# Mutating a minibinder against 4a-hydroxytetrahydrobiopterin dehydratase

The target is 4a-hydroxytetrahydrobiopterin dehydratase from Eucarida, a group of crustaceans. Its site combines an N-terminal strand, a second strand further along the chain, and neighboring helices and loops.

Target sequence: MFPTTHVTLRSLSVASKCVVLLPRGGRLSHPGVGVYSHRTLATKRIKAVKLNEEERKSKLKPLLQEAKWSMVDGRDAIKKTFTFTDFNQAWGWMNQVALAGEKIDHHPEWFNVYNRVEVTWSTHDCSGLSLKDIKMATFCDKTHKTS

Starting binder, 63 residues: GYRLEIEVYDLENLDRPVQKLSMEQLRREDLEPGSPVYEMAMSMIMSGLSKGEEVSIRLQELQ

A model of the two together, with the target as the first chain:
């Protein structure tokens, strides 16, 4: 039985040192790899607002009925599975979605295995769906059509 | 292959992560610095920490 490596981080100073602690294959590339100091903008987190009835009818319902998103059982969240030709296509798509999400500070819960990606959108701040989820779900559909 | 799971939590609400990534069937080279997967994982971790969030990382080799 292989041990599971589990690390919990709460500090950038710890994270800088933990880059060295990730799988040994990385020690030879420490200085150039994913670890950098950058200015964090002092931005107050803006709470999202849960979709109202009109927004659910006009914006959510088409995603469920026409774009094949589905509601998650027992949760105000939507999910959809996307399939690709291979891992490289799935990975490239995930990076596009991640970058778009970073711009609006909104991130998915997602699972990838080879050419498949299951994406779930919900907004933590309002414990349910917000316009950010609609925007990101639409972006997912738009970018998937070109792959 | 390997399974990598990264969860990011807002310290004001630890019931559910604000961001979660799970990947399976990763190769050893996918976990090396410089690989696309490794670089995205590190970017996700650093972004969360810069916002004062907690980041949980699990790495497991599957039979």
């Amino acid at each position: 039985m292989f041990p599971t490596t589990h690390v919990t981080l709460r500090s950038l100073s710890v994270a800088s040192k933990c880059v060295v602690l990730l799988p040994r294959g990385g020690r030879l590339s420490h200085p150039g790899v994913g670890v950098y100091s950058h200015r964090t903008l002092a931005t107050k987190r803006i709470k999202a607002v849960k979709l109202n009835e009109e927004e659910r009818k006009s914006k959510l319902k088409p995603l469920l009925q026409e774009a094949k998103w589905s509601m998650v059982d027992g949760r105000d969240a939507i999910k959809k599975t996307f399939t690709f030709t291979d891992f490289n296509q799935a990975w490239g798509w995930m990076n596009q979605v991640a970058l778009a999400g970073e711009k609006i500070d909104h991130h998915p819960e997602w699972f990838n295995v080879y050419n498949r990606v299951e994406v779930t959108w919900s907004t933590h701040d309002c414990s349910g769906l917000s316009l950010k989820d609609i925007k990101m779900a639409t972006f997912c559909d738009k970018t998937h059509k070109t792959s | 292959g390997y399974r990598l799971e990264i969860e990011v939590y807002d310290l004001e609400n630890l019931d559910r992560p604000v961001q979660k990534l799970s990947m399976e069937q990763l190769r050893r080279e996918d976990l090396e610095p410089g690989s696309p997967v490794y670089e995205m994982a590190m970017s996700m971790i650093m972004s969360g920490l810069s916002k004062g969030e907690e980041v949980s990382i699990r790495l497991q080799e599957l039979q």

Binder strand 2 pairs with target P108–N112, strand 3 pairs with target T5–L9, and the binder's helix lies against target side chains including W91 and E102. All structures and changes in binding here are predicted, not measured. Each candidate carries binder mutations made on the incumbent, the best design so far.

## E54W

E54, on strand 3, rests against target T8 and R10 and forms a salt bridge with R10. The binder bearing E54W is predicted to stick far worse than the incumbent. No reliable pose emerges, plausibly because a bulky, neutral indole cannot replace the charge pair.

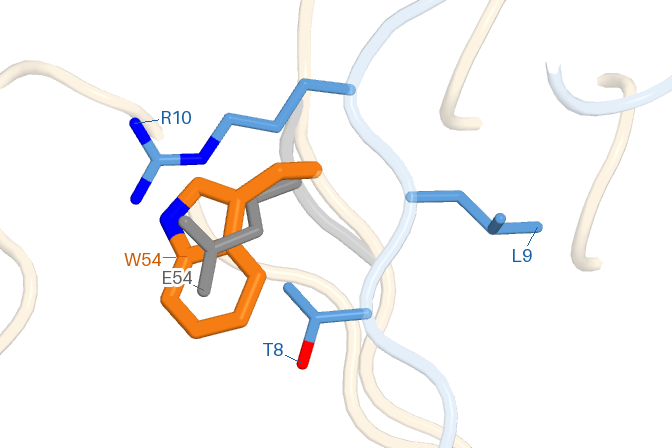
E54W overlaid on the earlier pose by target T8, L9 and R10, with the old side chain gray, the new orange and target residues blue. Throughout, dashed lines are the polar contacts of just the one model drawn; some don't hold up in repeat predictions, and the text doesn't count them.

## P17I

Loop residue P17 grazes target E109 and H124. Calculations indicate that P17I disfavors complex formation. The binder cannot be placed with confidence; proline's rigidity may help set up strand 2.

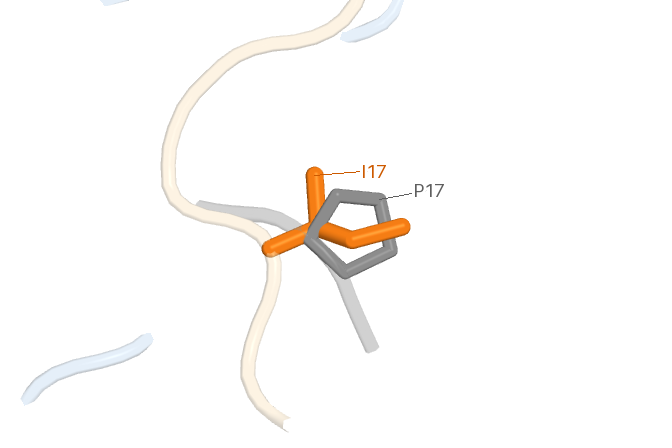
P17I, with no target residue close enough to draw.

## S22P+V37I+M46L

S22 makes backbone hydrogen bonds with target W110 and N112 and contacts F111. In the helix, V37 meets target F87 and W91, and M46 meets L12. Predicted affinity is far lower, with no dependable pose. Proline lacks the amide hydrogen needed for strand pairing, making it the natural suspect, though no mutation is isolated.

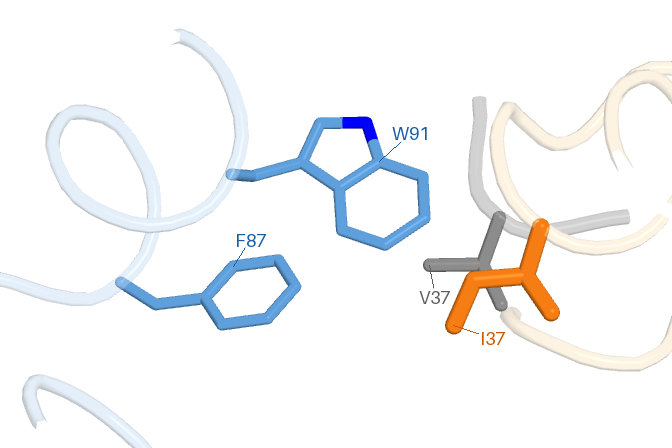
V37I overlaid on the earlier pose by target F87 and W91.

## L14K+S50Q

Loop residue L14 has no persistent target contact, and helical S50 skims target H38. This variant performs better in the model and becomes the incumbent. The pose shifts: K14 still lacks a steady partner, Q50 brushes target T40, M46 and L49 leave target L12, and I57 leaves target L9. These contacts do not explain the gain.

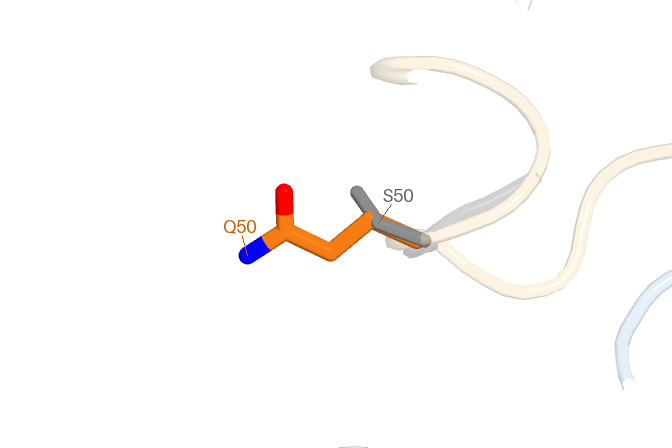
S50Q, with the old binder overlaid on the new pose and no target residue close enough to draw.

## S47R

S47, in the helix, only just reaches target E102. The S47R form is predicted to outperform the incumbent and is carried forward. Arginine lies against E102 and makes a salt bridge, suggesting that its length and charge suit this acidic patch. The pose also moves, bringing M46 onto target V33 and L49 back onto target L12.

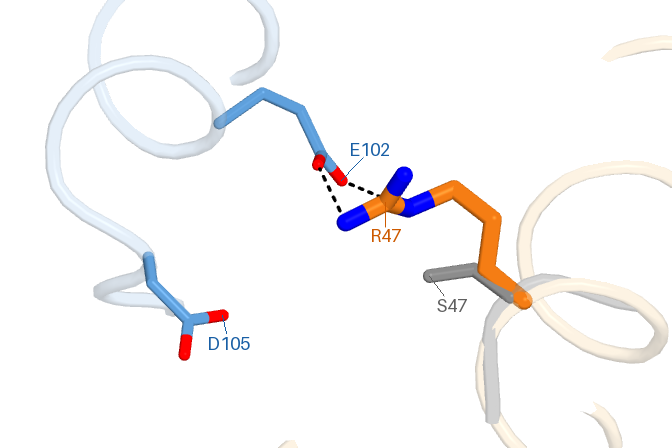
S47R by target E102 and D105, with the old binder overlaid on the new pose.

## D10E+Y38F

Loop residue D10 forms a salt bridge with target R45, while helical Y38 has no stable contact. On this prediction, the pair would weaken binding, so it is dropped. E10 hydrogen-bonds to target H124 but sits near the like-charged D125, F38 contacts target L22, and N13 loses its backbone hydrogen bond to H124. Trading a salt bridge for repulsion may outweigh the new packing.

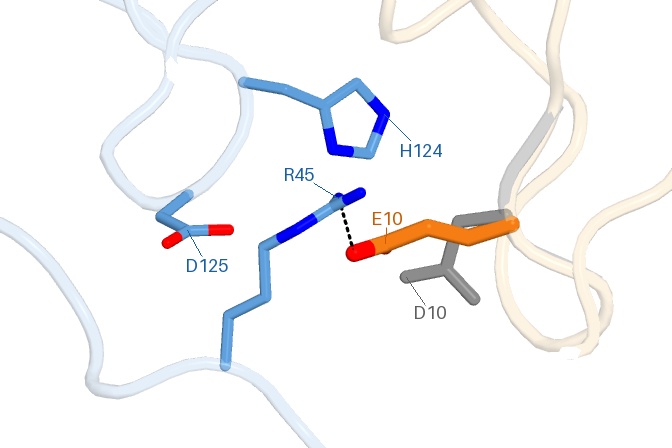
D10E by target R45, H124 and D125.

## Q19N+E53K+I57V

Q19, on strand 2, contacts target H107, and loop residue E53 grazes target L9 and R10. I57 pairs with the backbone of target V7 and touches L9. The binder bearing all three is predicted to stick better and takes over as incumbent. N19 and K53 keep the same partners, V57 keeps the pairing but loses L9, and M46 leaves target V33. Nothing here clearly accounts for the improvement.

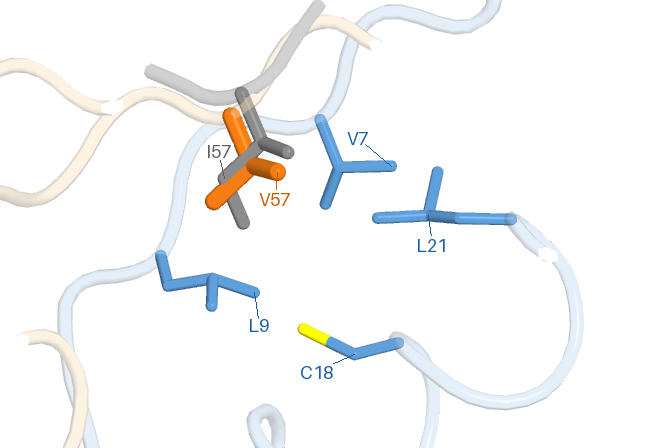
I57V by target V7, L9, C18 and L21.

## D10K+S22M+Q25M+S56N

D10 now only brushes target H124. S22 pairs with target W110 and N112, Q25 contacts target V113, and S56 hydrogen-bonds to target H6. Calculations indicate that this set favors complex formation, and all four are kept.

K10 forms a salt bridge with target D125, M22 preserves the pairing, M25 has no steady partner, and N56 hydrogen-bonds to target T8. In the shifted pose, R16 gains a backbone hydrogen bond to target H124, P36 reaches target F87 and M40 reaches target M94, while M23 and V37 leave target W91. Charge matching at D125 is an attractive explanation, but credit cannot be assigned.

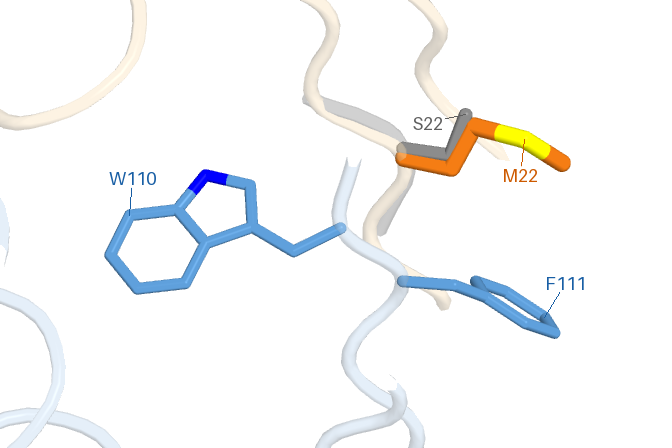
S22M by target W110 and F111.

## E29K

Loop residue E29 makes no lasting target contact. Predicted affinity for E29K is far below the incumbent's, and no trustworthy pose results. The contacts offer no explanation, although the charge reversal could disturb the binder's own loop.

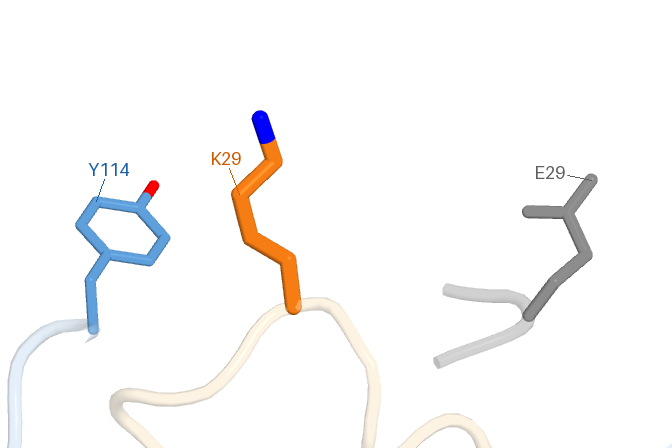
E29K overlaid on the earlier pose by target Y114.

## Y38L+Q50T

Y38 now sits against target L21 and L28, while Q50 skims target L12 and Y36. This variant performs far worse in the model. L38 has no steady contact and T50 just reaches target S11. As the pose shifts, M23 and M25 gain target W91 and Y114, but P36 loses target F87, M40 loses target N95, and K51 loses its salt bridge to target E102. Leucine may be too short, or β-branched threonine may strain the helix.

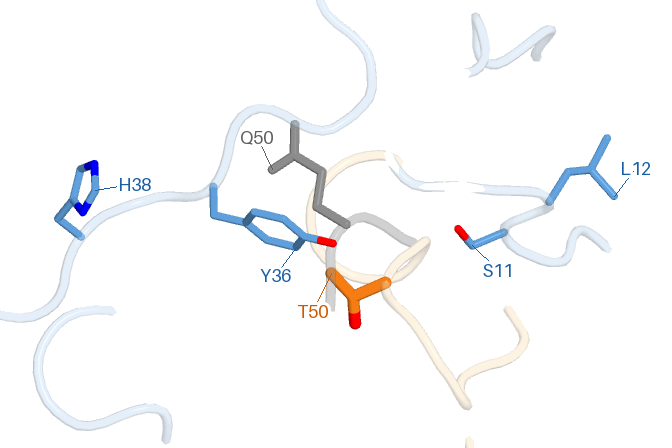
Q50T by target S11, L12, Y36 and H38.

## N56L

N56, on strand 3, hydrogen-bonds to target T8. The N56L form is predicted to fare far worse than the incumbent, with no reliable pose. Serine and asparagine each find a polar partner here, so leucine's inability to hydrogen-bond through its side chain is the likely cause.

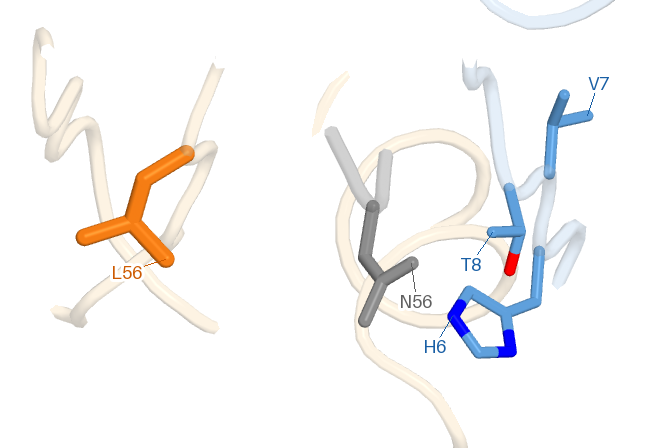
N56L overlaid on the earlier pose by target H6, V7 and T8.

## P33V

Loop residue P33 rests on target P23. On this prediction, P33V would leave binding about the same, and the incumbent stays. Valine has no steady contact and N13 loses its backbone hydrogen bond to target H124, so neither interaction appears essential.

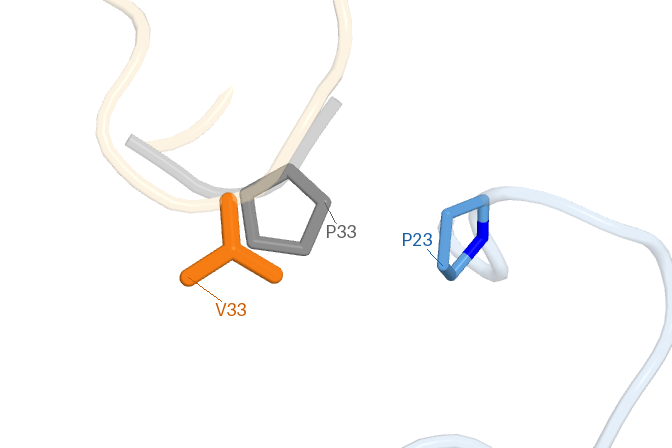
P33V by target P23.

## E32I+P33I+M40V+Q63D

E32 grazes target P23, and P33 rests on it. Helical M40 lies across target W91, M94 and N95, and terminal Q63 contacts target F2. The binder bearing these four is predicted to stick far worse and cannot be confidently placed. Since position 33 tolerates valine, shortening M40 is a likelier culprit, though it is not tested alone.

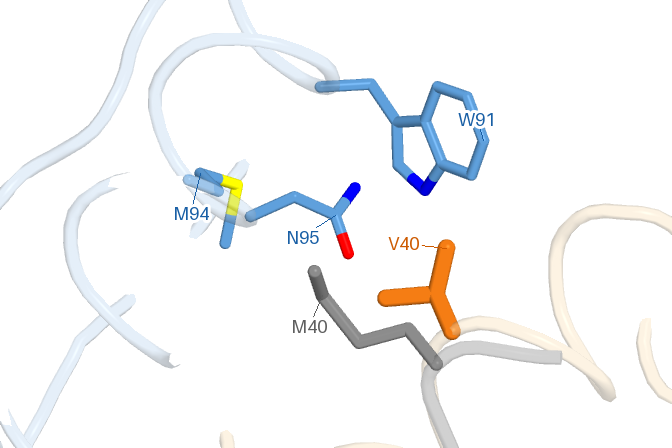
M40V overlaid on the earlier pose by target W91, M94 and N95.

## R3Q+R16N+V55A

R3, on strand 1, brushes target F111. R16 lies against target R75 despite their like charges and makes a backbone hydrogen bond to H124, while V55 pairs with target L9. Calculations indicate that the set strongly disfavors complex formation, leaving no dependable pose. Alanine may weaken strand 3, or losing arginine's packing may hurt; the effects cannot be separated.

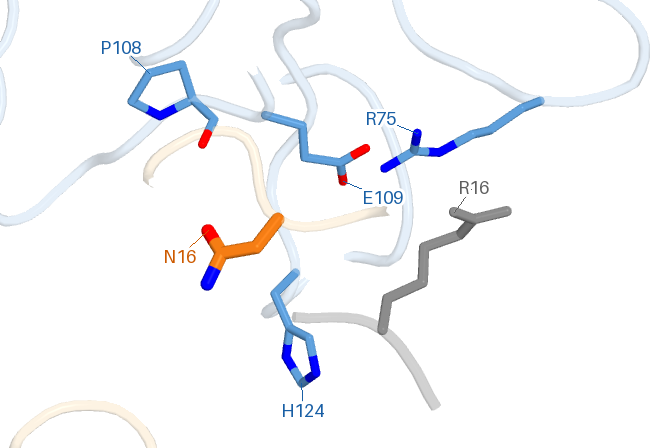
R16N overlaid on the earlier pose by target R75, P108, E109 and H124.

## L21A+E32D

Binder L21, on strand 2, sits against target W110, and E32 grazes target P23. Predicted affinity is far lower, and the binder's placement is uncertain. Stripping hydrophobic bulk from beside the tryptophan is the probable cause, although E32D may contribute.

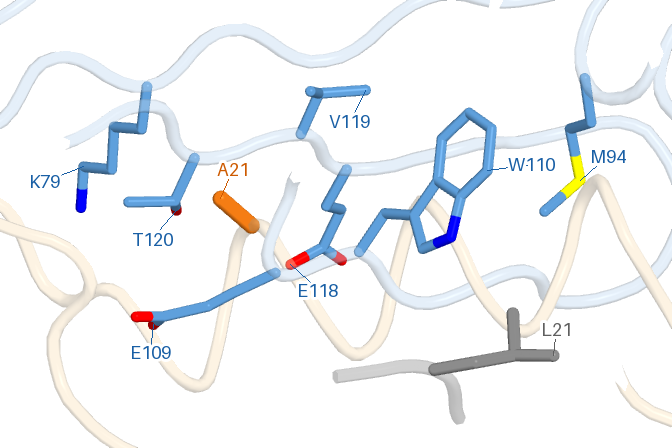
L21A overlaid on the earlier pose by target K79, M94, E109, W110, E118, V119 and T120.

## L31V

Loop residue L31 contacts target L21. The variant performs on par with the incumbent in the model and is not adopted. Valine only skims that leucine, and N13 loses its backbone hydrogen bond to target H124, suggesting some slack at both places.

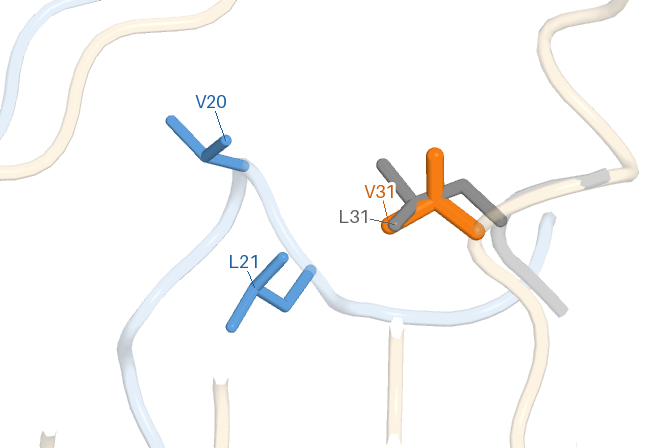
L31V by target V20 and L21.

## The final design

The best design carries D10K+L14K+Q19N+S22M+Q25M+S47R+S50Q+E53K+S56N+I57V. It has a confidently modelled interface and is predicted to bind far better than the start.

Final sequence: GYRLEIEVYKLENKDRPVNKLMMEMLRREDLEPGSPVYEMAMSMIMRGLQKGKEVNVRLQELQ

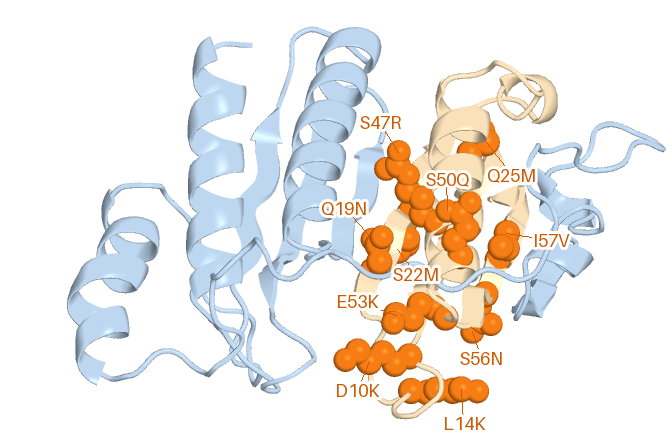
The final complex, with the target pale blue, the binder pale orange and side chains that differ from the start as orange spheres.

## What this target wants

The predictions favor a binder that pairs with both target strands, through binder positions 20, 22 and 24 on one side and 55, 57 and 59 on the other. Single mutations support an acid at 54 facing target R10, a hydrogen-bonding side chain at 56 near target T8, and arginine at 47 against target E102. They also favor retaining binder P17 and E29, for less evident reasons.

Combined mutations more tentatively favor lysine at 10 beside target D125, and substantial hydrophobic side chains at 21 against target W110, at 38 against target L21 and L28, and at 40 against target W91 and M94. Loop positions 31 and 33 tolerate valine. The changes to avoid are proline within the paired strands, hydrophobic replacements for the polar contacts of strand 3, and trimming of the side chains that cover the target's hydrophobic patches.